The target was a dynein heavy chain linker domain-containing protein from the stick insect Timema, possibly a single domain of it. Its site was a mostly helical surface of hydrophobic patches bordered by charged side chains.

Target sequence: MADMLLPYKKLYENASEFMTKHEMWMSSQVGSFDPEAIDTDVATYFRTIYKLEKTFSDLPAVKQLSGTIRLKIEAFREHMPIVQTLGNPGMKDRHWERVSEIVGFPIKAGPDLTLAKSKEEVQDVMTEEKEDTSWRMMVMN

Starting minibinder, 76 residues: RRRRRRLIRILHRIVIPALRIAIRRLRRLIRRFEDDDDDDDDDEDDVQQVAAALKTVVKLIRIVARLARRLRRRRQ

Structure prediction before any mutation:
């Protein structure tokens, strides 16, 4: 009966809705939407997808797709607060130039920043710092 | 196997929560510039605090990335 299809339908509906909203958010300028509303929506998708992954672990297609979507949700949740913080219009170019001097690397932020552009810049920072021994000491200790 | 579970626990129970706290502090410091009357001369202390908070956020992001990479490499 239709009960065997229910987890696939629920997964498809939640995954497609998240992916649609994710694309909309990524193409939007930072600060054009409410971060609390986004976090509420994303938390709901995360909870539903996580439950599907655990409840139907015996269905390989459901488990695999749910896990892929969950990882995308987690990555978005980790980067969103950083992006929103960097896009605050109260900080002017002169402030960001001074911050860049103090931290020792250029920071490209401002009101024209989009979520997609901000995510690329964060990834570049993460991959360019290859010889930072201080984080290694913190992890090992 | 046991080391992997310990690394996962450290990431989710310690490092990620610390990162979220550090980001919240950075956001709070940057918000101080929202009410500014365009006063160029008094911002240096606030800029110094923003820079320090940003260094902490960057450090934690790098720790997350290194832990995540180690967890993926042990999936063979």
């Amino acid at each position: 009966m239709a009960d065997m299809l229910l987890p696939y339908k629920k997964l498809y509906e939640n995954a497609s809705e998240f992916m649609t909203k994710h694309e909309m958010w990524m193409s939007s300028q930072v600060g054009s939407f409410d971060p609390e509303a986004i976090d509420t929506d994303v938390a709901t998708y995360f909870r539903t997808i996580y439950k599907l992954e655990k409840t139907f672990s015996d269905l390989p297609a459901v488990k695999q797709l749910s896990g892929t979507i969950r990882l995308k949700i987690e990555a978005f949740r980790e980067h969103m607060p950083i992006v929103q913080t960097l896009g605050n219009p109260g900080m002017k170019d002169r402030h960001w130039e001074r911050v860049s001097e103090i931290v020792g690397f250029p920071i490209k932020a401002g009101p024209d920043l989009t979520l997609a552009k901000s995510k690329e810049e964060v990834q570049d920072v993460m991959t360019e710092e290859k010889e930072d021994t201080s984080w290694r000491m913190m992890v090992m200790n | 196997r046991r080391r992997r579970r310990r690394l996962i626990r450290i990431l989710h129970r310690i490092v990620i929560p610390a990162l979220r706290i550090a980001i919240r502090r950075l956001r709070r410091l940057i918000r101080r510039f929202e009410d500014d009357d365009d006063d160029d001369d008094d911002d240096e202390d606030d800029v110094q605090q923003v820079a320090a908070a940003l260094k902490t956020v960057v450090k934690l992001i790098r720790i997350v990335a290194r832990l995540a990479r180690r967890l993926r490499r042990r999936r063979q």

The binder's first helix lay along target P81, I82, T85 and M91, and its second along target H95, V99, I102 and I107. Acidic binder residues around the connecting loop faced target R94 and R98. All structures and effects on binding were computed predictions, not measurements. Each variant was made from the best design so far, called the parent.

## Variant 1

L26F changed a leucine resting on target T85, while K59P and R66N changed residues without steady target contacts. The substitutions sharply reduced predicted affinity. No reliable binding mode emerged, plausibly because proline disrupted the second helix, though no mutation was tested alone.

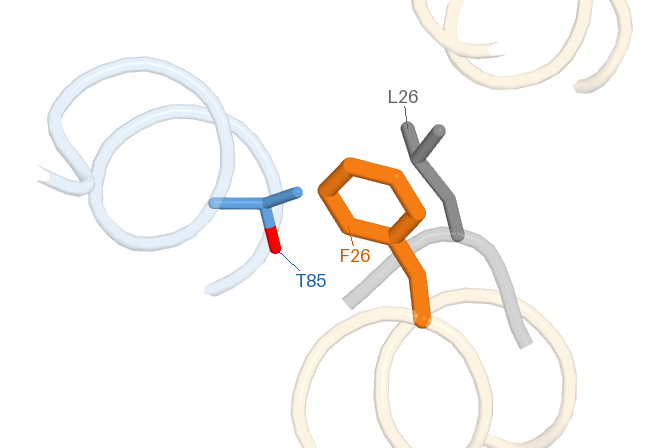
L26F beside target T85, with the old side chain gray, the new one orange and target residues blue. Here and below, any dashes link polar atoms that lie close in one sampled model; the text counts only contacts that most of the models share.

## Variant 2

R27F replaced an arginine lying against target T85, and E44D shortened a glutamate paired with target R98. Carrying both, the binder was predicted to be weaker than the parent. Both contacts survived, but the binder shifted and its D43 lost a hydrogen bond to target H95. The shorter acid may have pulled it out of position.

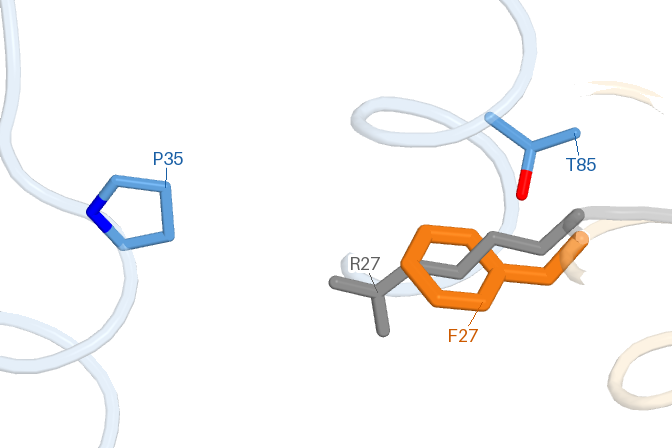
R27F with target P35 and T85.

## Variant 3

L26M and I30L altered two residues on target T85, the latter also touching N88, M91 and W96; R66S lay outside the interface. The model indicated a much weaker interface. It could not place the binder confidently, perhaps because this patch was sensitive to side-chain shape.

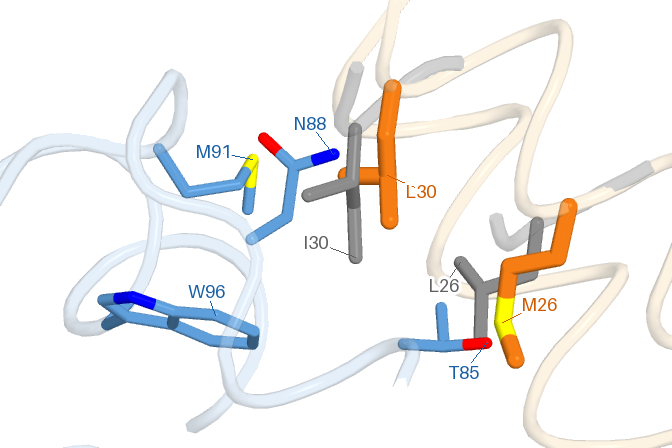
I30L and L26M with target T85, N88, M91 and W96.

## Variant 4

V47L enlarged a valine against target H95, R98 and V99, and I61Y replaced an isoleucine on target I82 and M126. Predicted affinity turned out higher, and this became the parent. In a shifted pose, binder L47 touched target M91, H95 and R98, while binder Y61 met target I82 and V122 and hydrogen-bonded to H79. Tyrosine probably suited this partly polar patch, although either mutation could have contributed.

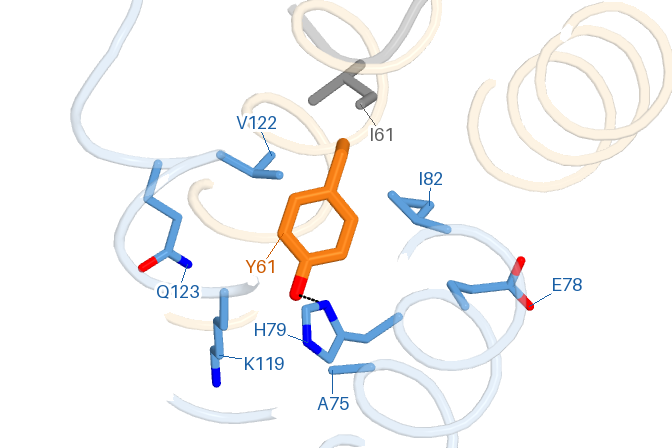
I61Y with target H79, I82 and V122.

## Variant 5

F33M removed a ring from target G90, M91 and H95. A65K changed an alanine grazing target Q123, and L71N a leucine touching the target's own L71. The binder's modelled grip was thereby greatly loosened. It had no dependable pose, possibly through lost hydrophobic packing at both ends of the site.

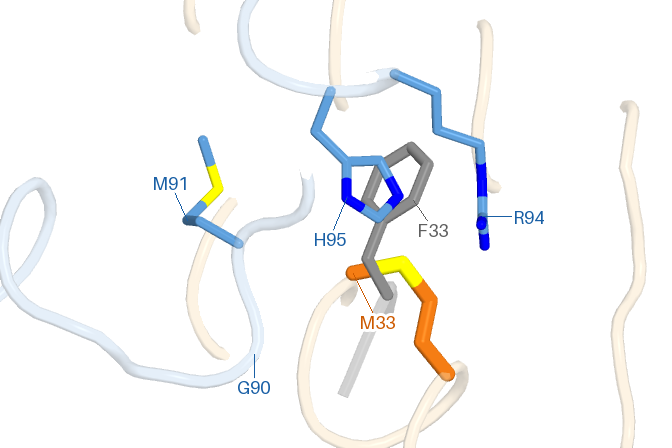
F33M with target G90, M91 and H95.

## Variant 6

K59R and A68R placed arginines at positions lacking steady target contacts. According to the model, binding was essentially unaffected, and the parent stayed. Binder R68 formed a salt bridge with target E78 as binder R20 lost its own, suggesting an even exchange.

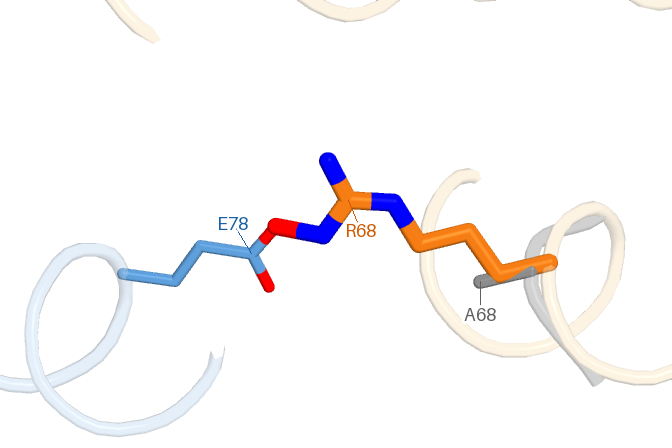
A68R with target E78.

## Variant 7

E34L replaced a glutamate hydrogen-bonded to target N88, L47F enlarged a leucine on target M91, H95 and R98, and L67M lay off the interface. The substitutions greatly reduced expected affinity. The binder shifted, with its L34 on target G90 and M91 and its F47 on target H95 and R98. Binder I30 left target W96 and binder F33 left target G90, suggesting that the first helix had been unseated.

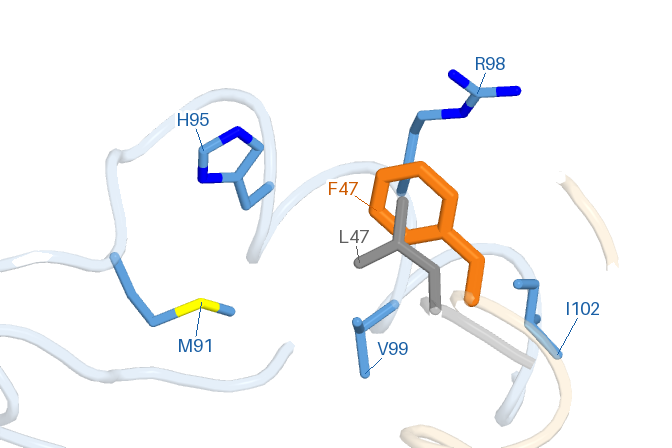
L47F with target M91, H95 and R98.

## Variant 8

R27D reversed a charge at the edge of target T85, E44I removed the acid paired with target R98, and L67D changed a noncontacting leucine. With these, the binder was predicted to be far weaker than the parent. Its placement became uncertain. Losing the salt bridge and adding aspartates, which favor helices poorly, may both have mattered.

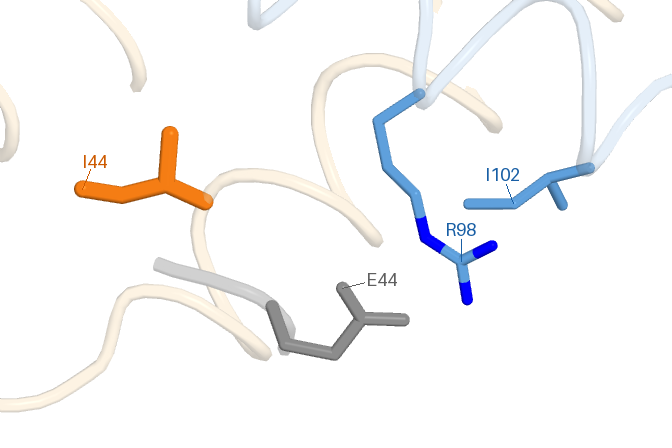
E44I with target R98 and I102.

## Variant 9

I10R changed a residue away from the interface, E34G removed the side chain bonded to target N88, and L54F enlarged a leucine on target I107. The model reported a greatly weakened interface. Binder F54 reached target F105 and I107, but the pose moved, binder G34 only brushed target G90, and binder Y61 lost target V122. Glycine's flexibility and the missing hydrogen bond were plausible causes.

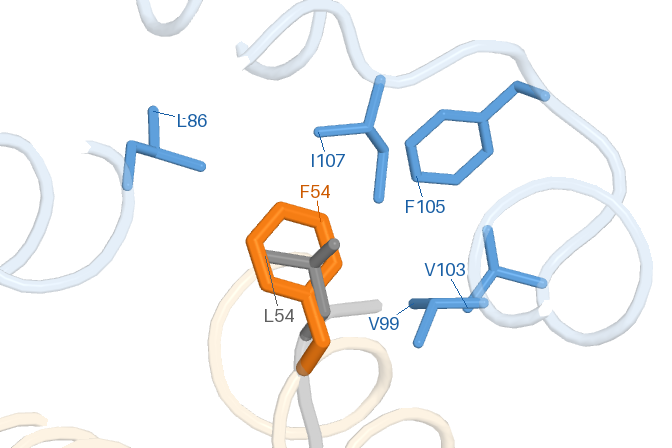
L54F with target F105 and I107.

## Variant 10

F33Y added a hydroxyl to the ring on target G90, M91 and H95, E34D shortened the partner of target N88, and L54W enlarged the leucine on target I107. Computed affinity came out far lower. No convincing complex formed, perhaps because tryptophan was too bulky, though the other mutations were also suspects.

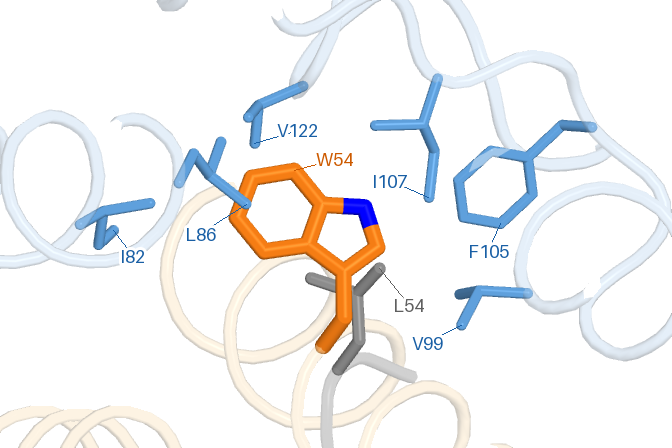
L54W with target L86, V99, F105 and I107.

## Variant 11

I16R replaced an isoleucine against target E78, V58F a valine on target V122, and A68R an alanine with no steady partner. The predicted grip was thereby tightened, and all three were carried forward. The binder shifted, its F58 meeting target F105 and V125 and its Y61 gaining target M126. Binder R68 again took over target E78 from binder R20, while binder R16 hardly reached it. Since A68R had brought no gain in variant 6, added aromatic packing seemed the likelier explanation.

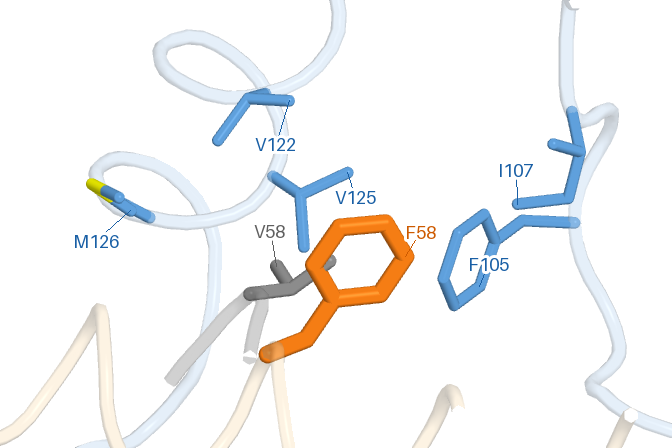
V58F with target F105, V122 and V125.

## Variant 12

I23V trimmed a residue on target P81 and I82, K55R changed one on target V103, and R75M one without a steady contact. In the model, binding increased, making this the new parent. Binder V23 kept its contacts, R55 added a hydrogen bond to the backbone of target V103, and binder R16 formed a salt bridge with target E78. These polar gains may have outweighed binder Y61 losing target M126.

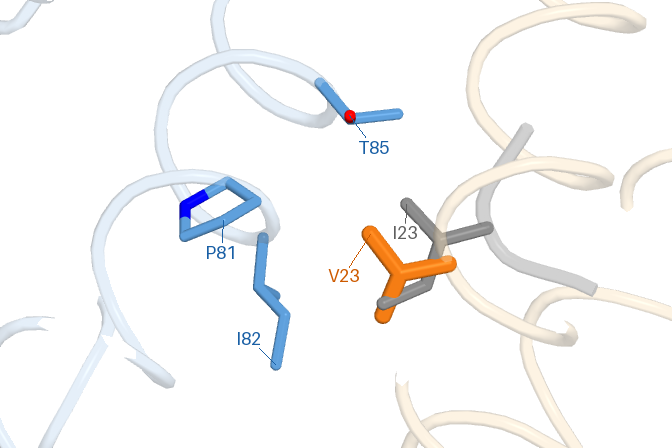
I23V with target P81, I82 and T85.

## Variant 13

A51Q enlarged an alanine against target I102, and R55K reverted the arginine bonded to target V103. The substitutions sharply reduced predicted affinity. The binder could not be docked reliably. Earlier parents had accommodated K55, so crowding by glutamine was the more probable cause.

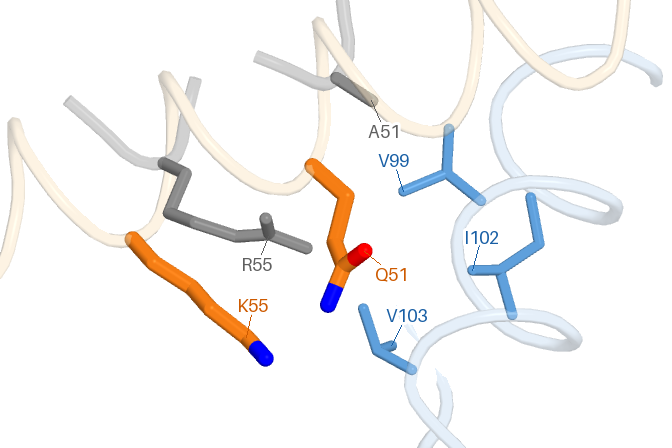
A51Q and R55K with target V99, I102 and V103.

## Variant 14

L54A shrank the leucine on target I107, and F58Y modified the ring on target F105, E121 and V122. Carrying both, the binder was expected to bind much like the parent, which was retained. Binder A54 scarcely reached target I107, but binder Y58 now touched it, alongside F105 and V122. This, with a new salt bridge from binder R62 to target E131, may have compensated.

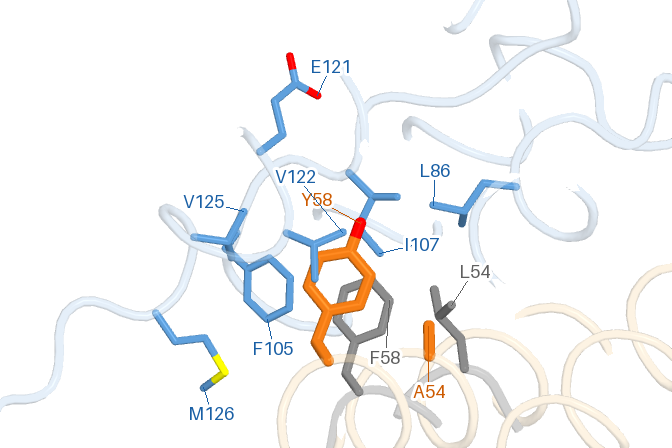
F58Y and L54A with target F105, I107 and V122.

## Variant 15

R16K changed the arginine paired with target E78, and R55Y the one bonded to the backbone of target V103. The model left the interface about as strong, and neither was kept. Binder K16 preserved the salt bridge, while binder Y55 lay on target F105 and M126, and binder R62 bonded to that methionine's backbone. New contacts apparently balanced those lost.

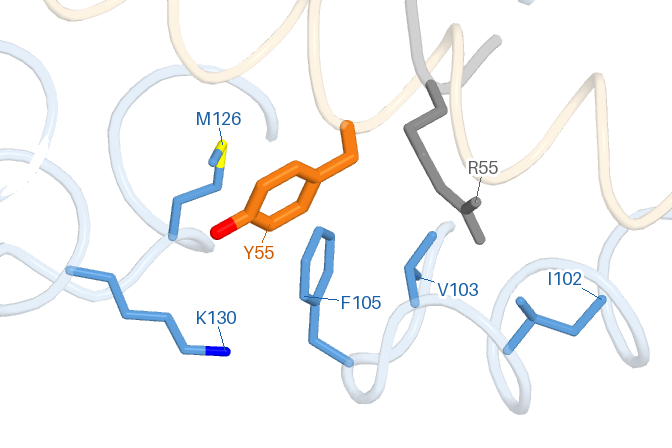
R55Y with target V103, F105 and M126.

## Variant 16

A51I, L54Q and F58L altered one face of the second helix, at residues touching target I102, I107, and the F105, E121 and V122 patch, respectively. Predicted affinity turned out much lower. No trustworthy pose remained. Bulk at binder position 51, polarity at 54 and ring loss at 58 could each have spoiled the packing.

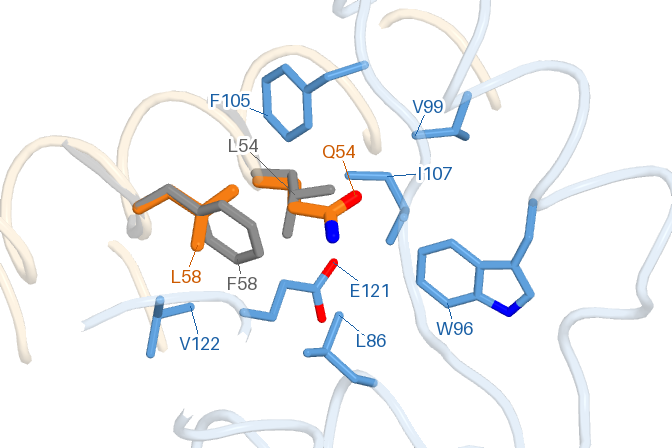
F58L and L54Q with target F105, I107, E121 and V122.

## Variant 17

F33L replaced the ring on target G90, M91 and H95, E34D shortened the partner of target N88, and D42T changed an acid grazing target H95. The binder's computed grip was thereby loosened. Its L33 only skimmed target M91, its D34 rested on target G90 without the hydrogen bond, and its T42 had no steady partner. Binder I30 also lost target W96. These losses probably outweighed a new contact between binder M75 and target L71.

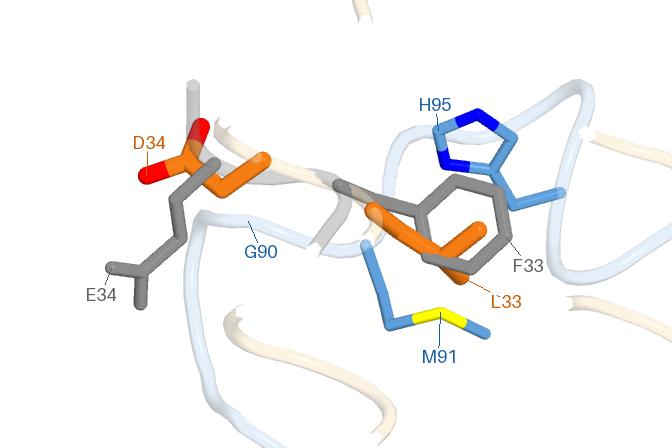
F33L and E34D with target G90, M91 and H95.

## Variant 18

V15A changed a noncontacting valine, R27Q an arginine brushing target Q84 and T85, and I30V an isoleucine on target T85, N88, M91 and W96. According to the model, binding increased, and this became the parent. Binder Q27 settled on target T85, while binder V30 kept its partners except W96. Binder R16 gained a salt bridge to target E74, and binder R62 a hydrogen bond to the backbone of target V122. Smaller side chains may have let the helices seat better.

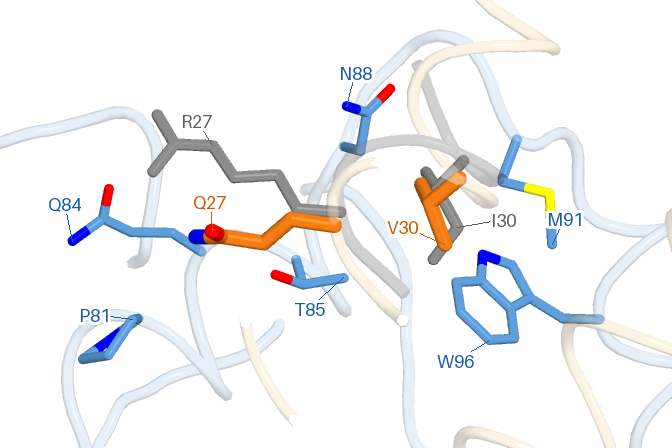
I30V and R27Q with target T85, N88, M91 and W96.

## Variant 19

A52R and K59R changed residues without steady partners, and A65Q an alanine just reaching target Q123. The substitutions were roughly neutral for predicted affinity and were not kept. Binder Q65 hydrogen-bonded to target E78, and packing grew elsewhere. Binder Y61 lost target Q123, however, and binder R62 its bond to target V122, probably cancelling the gains.

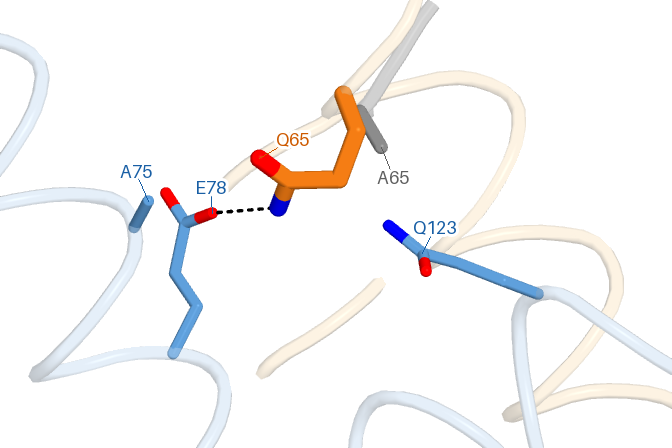
A65Q with target A75, E78 and Q123.

## What the predictions favored

Variant 18 was the best design, predicted to bind far better than the start. It carried V15A, I16R, I23V, R27Q, I30V, V47L, K55R, V58F, I61Y, A68R and R75M.

Final sequence: RRRRRRLIRILHRIARPALRIAVRRLQRLVRRFEDDDDDDDDDEDDLQQVAAALRTVFKLYRIVARLRRRLRRRMQ

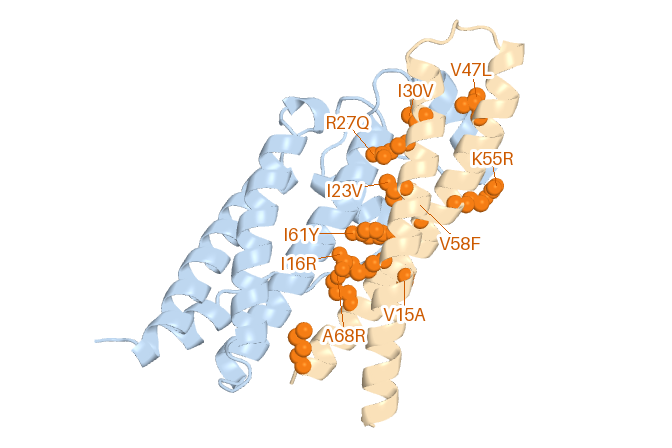
The final complex, with the target pale blue, the binder pale orange and side chains that differ from the start as orange spheres.

Because mutations came in groups, preferences at single positions remained inferences. On the binder's first helix, the predictions favored compact aliphatic residues at 23, 26 and 30 along target P81 to M91, phenylalanine at 33, and glutamate at 34 to reach target N88. On the second, they favored leucine at 47, alanine at 51 against target I102, an aromatic ring at 58 beside target F105, and tyrosine at 61 near target H79 and I82.

Around this core, they favored complementary charges: binder acids at 38, 40 and 44 facing target R94 and R98, and basic residues at 16 and 68 facing the target's E74 and E78 patch. Arginines at binder positions 55 and 62 bonded to the target backbone, though 55 also accepted tyrosine. The binder changes to avoid were those that accompanied predicted losses: replacing L26, F33, E34 or E44, enlarging A51, putting a bulky ring or polar side chain at 54, and introducing proline or glycine into a helix.